# Side-chain changes at a nanobody interface with Death on curing protein

The target was a Death on curing protein from Carnobacteriaceae, or possibly one domain of it.

Target sequence: MIHYLTEKELVAINYTLIKQISPTEDFGVKDPSALKAVVAQPRQNTFGAELYPTIYDKAAILFEMIINKHCFYNGNKRTAVMGLYVFLRKNKIQLVVSNKEIADYSVHVAVQKGKHRLTNEEIAKWIEINSQKIK

Starting nanobody: EVQLVESGGGLVQAGGSLRLSCAASGFSVGDWILYWYRQAPGKEREWVAAIKRTGSTFYADSVKGRFTISRDNSKNTVYLQMNSLKPEDTAVYYCNVVELIDIEHYRQYWGQGTQVTVSS

The site centred on the target's helical stretch from Lys100 to Val111. It also took in Gly75 to Arg78, the loop residues Gln112, His116 and Leu118, and the helical residues Glu122 and Trp126.

All structures and binding outcomes here were computed, not measured. Residues are numbered sequentially along each chain, without an antibody numbering scheme. Each trial changed the nanobody and was compared with the baseline, the best design up to that point.

## CDR2 and the surface around target Lys100 and Asp104

Trial 1 introduced T57I, and against the baseline the variant won on predicted affinity. Neither threonine nor isoleucine at this CDR2 position made a steady contact with the target. Elsewhere, binder Leu100 gained packing against target Ala103, while binder Tyr35 lost its contact with target Val111. The contacts did not clearly explain the gain, which may have been indirect. T57I was carried forward.

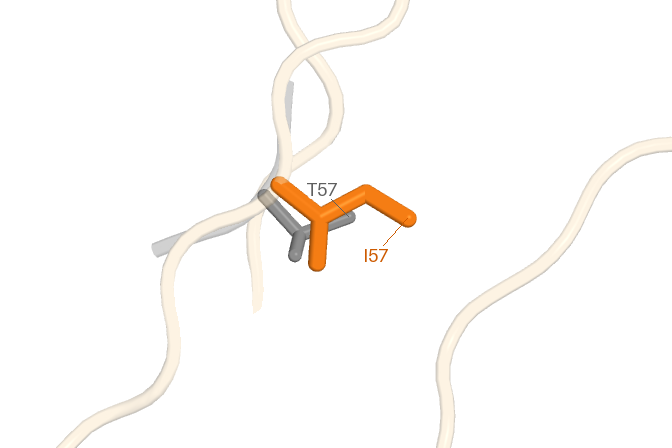
T57I, with no target residue near enough to draw; close-ups show the old side chain in gray, the new one in orange and target residues in blue. Here and below, any dashes link polar atoms that lie close in one sampled model; some don't hold up in repeat predictions, and the text doesn't count them.

Trial 2 tested R53L, which, taken alone, was predicted to bind far less tightly than the baseline. Arg53 of CDR2 had packed against target Lys100 and Asp104, forming a salt bridge and a backbone hydrogen bond with the aspartate. The leucine variant could not be placed reliably on the target. Leucine cannot pair with a carboxylate, so loss of the salt bridge was a likely cause. Arg53 stayed.

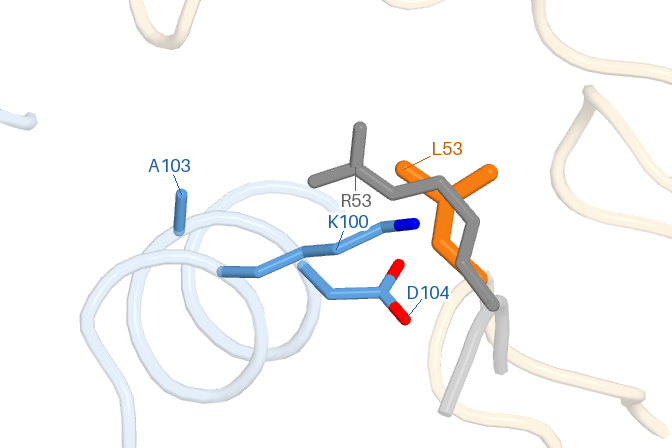
R53L beside target Lys100, Ala103 and Asp104.

Trial 3 combined R53H+Y106I and was expected to weaken the complex greatly. Besides altering Arg53, it replaced the CDR3 tyrosine that lay against target Val107 and Val111, and no dependable binding geometry emerged. Histidine is shorter than arginine and mostly uncharged, making it a doubtful partner for target Asp104. That reading agreed with trial 2, but the two changes could not be separated, and neither was kept.

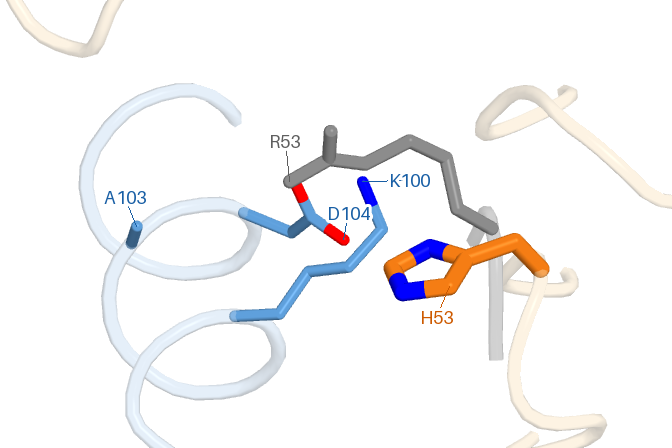
R53H beside target Lys100, Ala103 and Asp104.

Upon T54H, in trial 4, the complex was predicted to form less readily. Thr54 of CDR2 had touched both target Lys100 and Glu101, whereas histidine touched only Glu101. Binder Lys52 gained a contact with target His108. The rigid, polar ring may have fitted poorly against the hydrocarbon stem of the target lysine. The change was dropped.

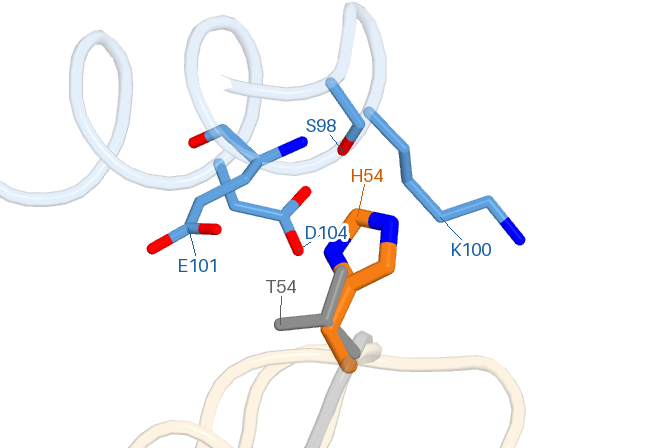
T54H near target Ser98, Lys100, Glu101 and Asp104.

## CDR3 and its neighbouring contacts

Trial 5 examined L100F, and predicted binding worsened. Leucine and phenylalanine at this CDR3 position both packed against target Ala103 and Val107, so the contacts alone gave no explanation. The larger, flat ring reached no new partner and may have suited this small nonpolar patch less well. Leucine was retained.

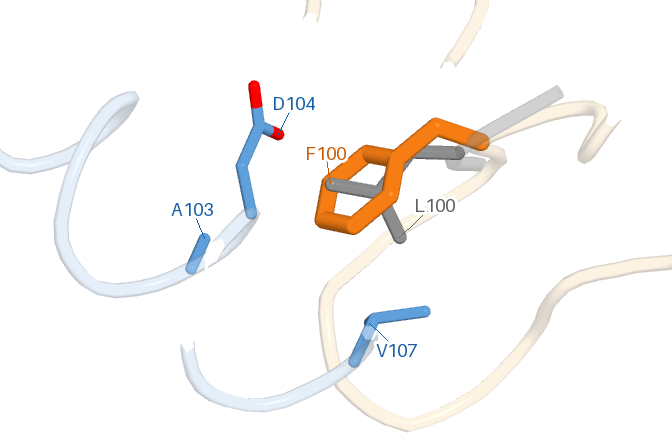
L100F next to target Ala103, Asp104 and Val107.

In trial 6, the L100I+E104F variant lost heavily to the baseline on predicted affinity. Binder Leu100 had covered target Ala103 and Val107. Binder Glu104 had rested against target Gly75, Lys77 and Arg78, hydrogen bonding to the backbone of the latter two and forming a salt bridge with Lys77. The variant's position on the target was uncertain. Phenylalanine can make none of those polar interactions, which offered a plausible cause, although the altered branching of isoleucine could also have contributed. Both changes were discarded.

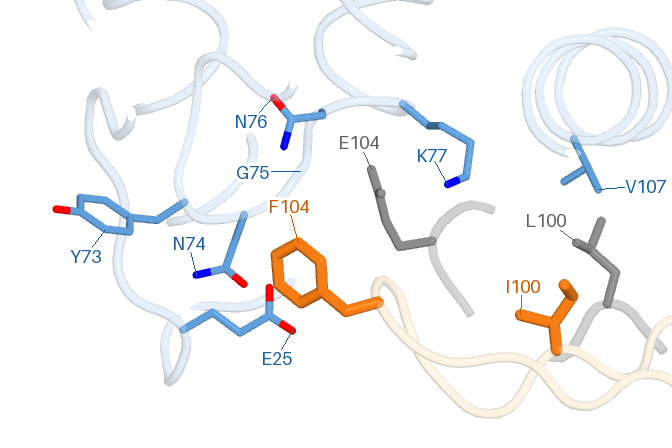
L100I+E104F overlaid on the earlier design's pose, with target Glu25, Tyr73 to Lys77 and Val107.

Trial 7 paired T54L+Y106H, a variant predicted to bind more tightly than the baseline. In CDR2, Leu54 kept the contact with target Lys100 and gave up Glu101, the reverse of histidine in trial 4. In CDR3, His106 kept target Val111 but no longer packed against Val107. Binder Glu104 also lost its salt bridge to target Lys77. Leucine may have matched the nonpolar stem of target Lys100 better, but the lost contacts did not explain the gain, and neither change could be credited alone. Both entered the baseline.

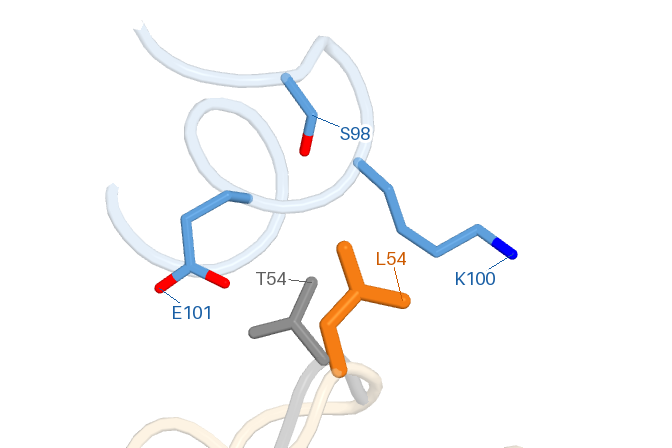
T54L near target Ser98, Lys100 and Glu101.

Trial 8 made A50Q, which was expected to weaken the complex. Ala50 of CDR2 had only grazed target His108. Glutamine packed against that residue, but binder framework residue Trp47 lost its contact with target Leu118. The longer polar side chain may have crowded the area and disturbed the tryptophan's packing. Alanine stayed.

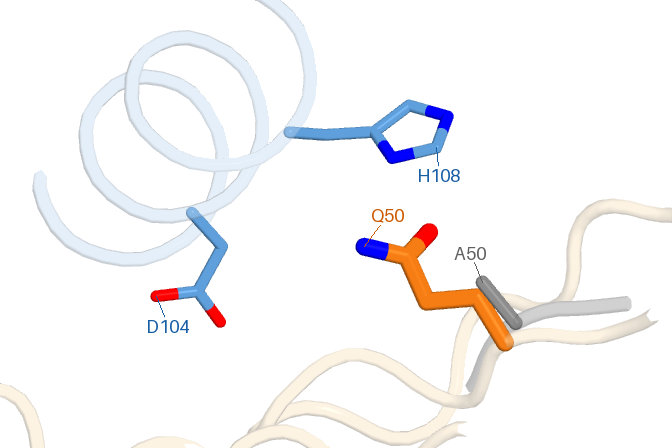
A50Q beside target Asp104 and His108.

With E104S, in trial 9, the modelled complex formed far less readily. In this baseline, binder Glu104 packed against target Gly75, Lys77 and Arg78 and hydrogen bonded to the backbone of Asn76, Lys77 and Arg78. The serine variant had no well-defined placement. Consecutive backbone NH groups can cradle a carboxylate, and serine has neither the reach nor the charge to substitute. Because the salt bridge was already absent, the backbone bonds were probably the more important interaction. Glu104 was retained.

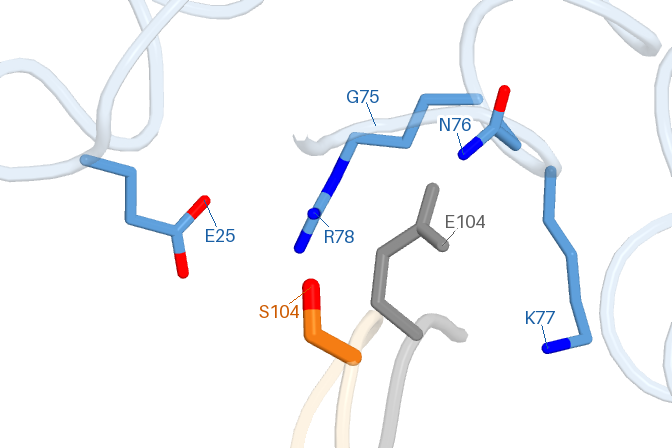
E104S overlaid on the earlier design's pose, with target Glu25 and Gly75 to Arg78.

Trial 10 tested L100R, and predicted binding worsened sharply. Binder Leu100 had packed against target Ala103 and Val107, whereas the arginine variant could not be positioned with confidence. A long, charged side chain was probably ill suited to this nonpolar surface. Together with trial 5, this suggested a preference for moderate size and aliphatic character. The baseline was unchanged.

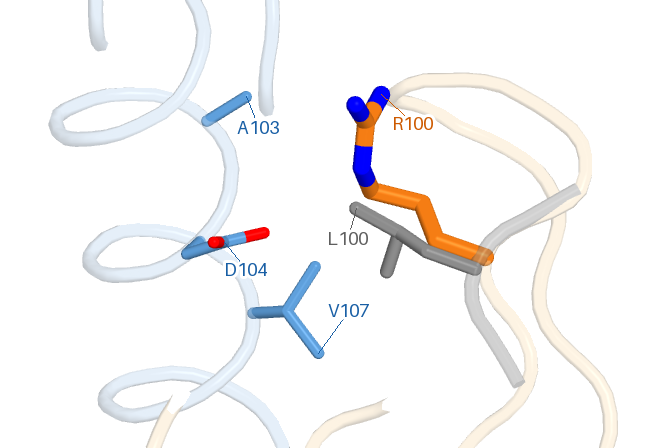
L100R next to target Ala103, Asp104 and Val107.

## The surface around target Tyr105 and His108

In trial 11, the Y35Q variant fell far behind the baseline on predicted affinity. Tyr35 of CDR1 had both packed against target His108 and hydrogen bonded to it. With glutamine, no reliable arrangement of the complex was found. Glutamine can form hydrogen bonds, so the ring's surface and the placement of its hydroxyl probably mattered more than polarity alone. Tyrosine was kept.

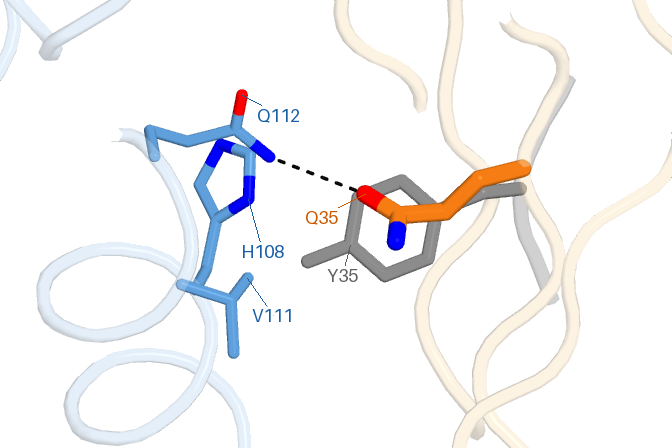
Y35Q facing target His108, Val111 and Gln112.

Trial 12 introduced F58R, which by itself was predicted to bind much less tightly than the baseline. Phe58 of CDR2 had packed against target Tyr105 and Trp126. Arginine left both, instead hydrogen bonding to target Gln112 and the His116 backbone, touching Leu118 and forming a salt bridge with Glu122. Binder Tyr35 regained target Val111, binder Trp47 lost target Leu118, and binder Asp61 no longer lay near the like-charged target Glu122. The new polar interactions, which compete with water, apparently could not replace the aromatic packing. The change was rejected.

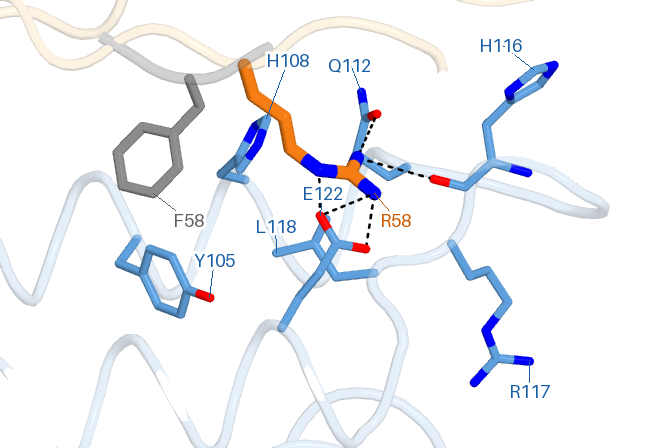
F58R among target Tyr105, His108, Gln112, His116, Arg117, Leu118 and Glu122.

Trial 13 combined Y35Q+L54I and was expected to weaken the complex greatly. It replaced the binder tyrosine that engaged target His108 and the leucine that touched target Lys100, and the resulting placement was unreliable. Y35Q alone had behaved the same way, so the trial revealed little about isoleucine at position 54. Neither change was adopted.

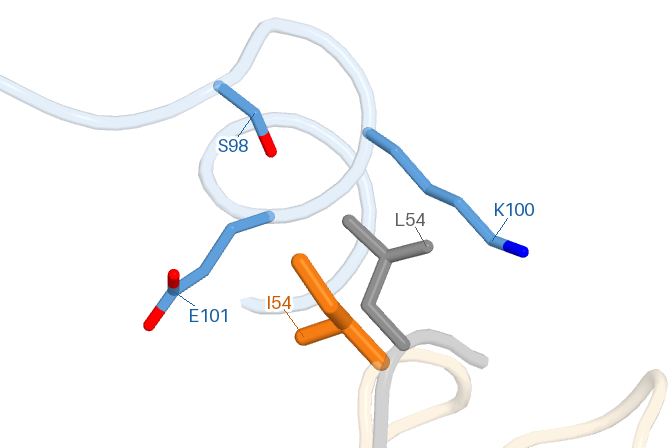
L54I near target Ser98, Lys100 and Glu101.

Upon K52F, in trial 14, the complex was predicted to form far more readily. Lys52 of CDR2 had formed a salt bridge with target Glu101 in the starting design, but in this baseline it only packed against target Asp104 and Tyr105. Phenylalanine kept those contacts and added target His108. Replacing an unpaired charge with a nonpolar group probably made this part of the interface easier to bury. K52F joined the baseline.

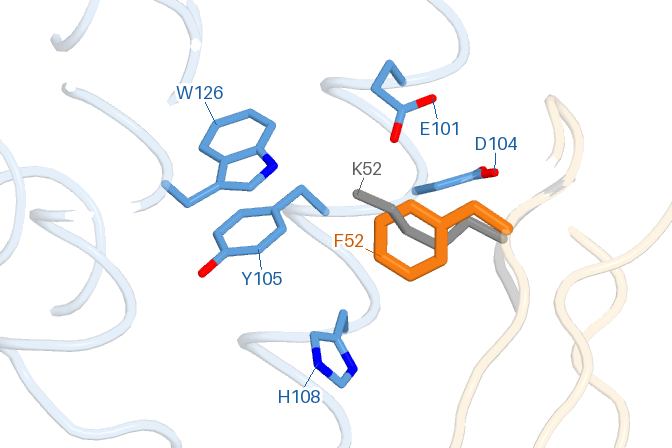
K52F among target Glu101, Asp104, Tyr105, His108 and Trp126.

Trial 15 examined F52L, and predicted binding held at about the same level. Leucine packed against target Asp104 and Tyr105 but, unlike phenylalanine, missed His108. Binder Phe58 picked up a contact with that histidine, and binder Tyr35 gained a hydrogen bond to target Gln112, which may have compensated. The tie suggested that nonpolar character mattered more at position 52 than an aromatic ring. Phe52 remained.

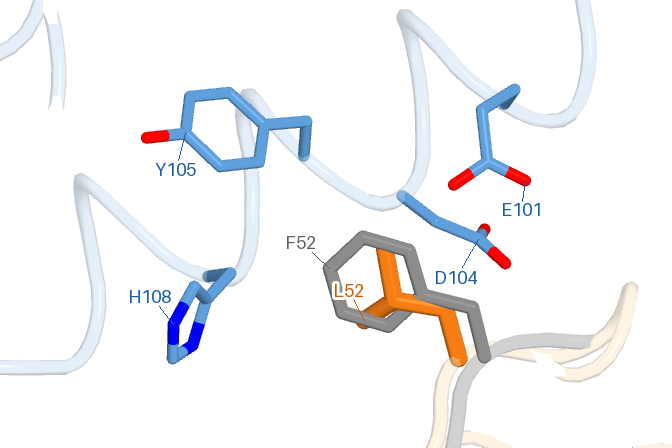
F52L among target Glu101, Asp104, Tyr105 and His108.

## The resulting interface

The best design overall came from trial 14 and carried K52F+T54L+T57I+Y106H. It was predicted to bind far better than the starting nanobody, and its interface was modelled with confidence.

Final nanobody: EVQLVESGGGLVQAGGSLRLSCAASGFSVGDWILYWYRQAPGKEREWVAAIFRLGSIFYADSVKGRFTISRDNSKNTVYLQMNSLKPEDTAVYYCNVVELIDIEHHRQYWGQGTQVTVSS

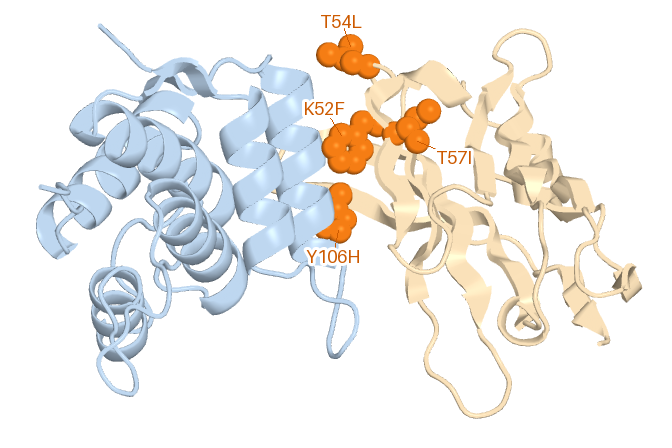
The whole final complex, with the target in pale blue, the binder in pale orange and side chains that differ from the start as orange spheres.

The predictions favored two charged anchors on the binder: Arg53 paired with target Asp104, and Glu104 held against the target backbone from Asn76 to Arg78. They also favored aromatic side chains at binder position 35, against target His108, and at position 58, against target Tyr105 and Trp126.

Around these, the models preferred phenylalanine or leucine at binder position 52, leucine at 100 over target Ala103 and Val107, and a small residue at 50. Leu54 and His106 were supported only as a pair, and Ile57 without a direct contact.

The predictions argued against removing either anchor, replacing those aromatics with polar side chains, placing bulk or charge at binder position 100, or using glutamine at 50 or histidine at 54. On this target, they favored preserving the existing anchors and nonpolar packing over adding polar contacts.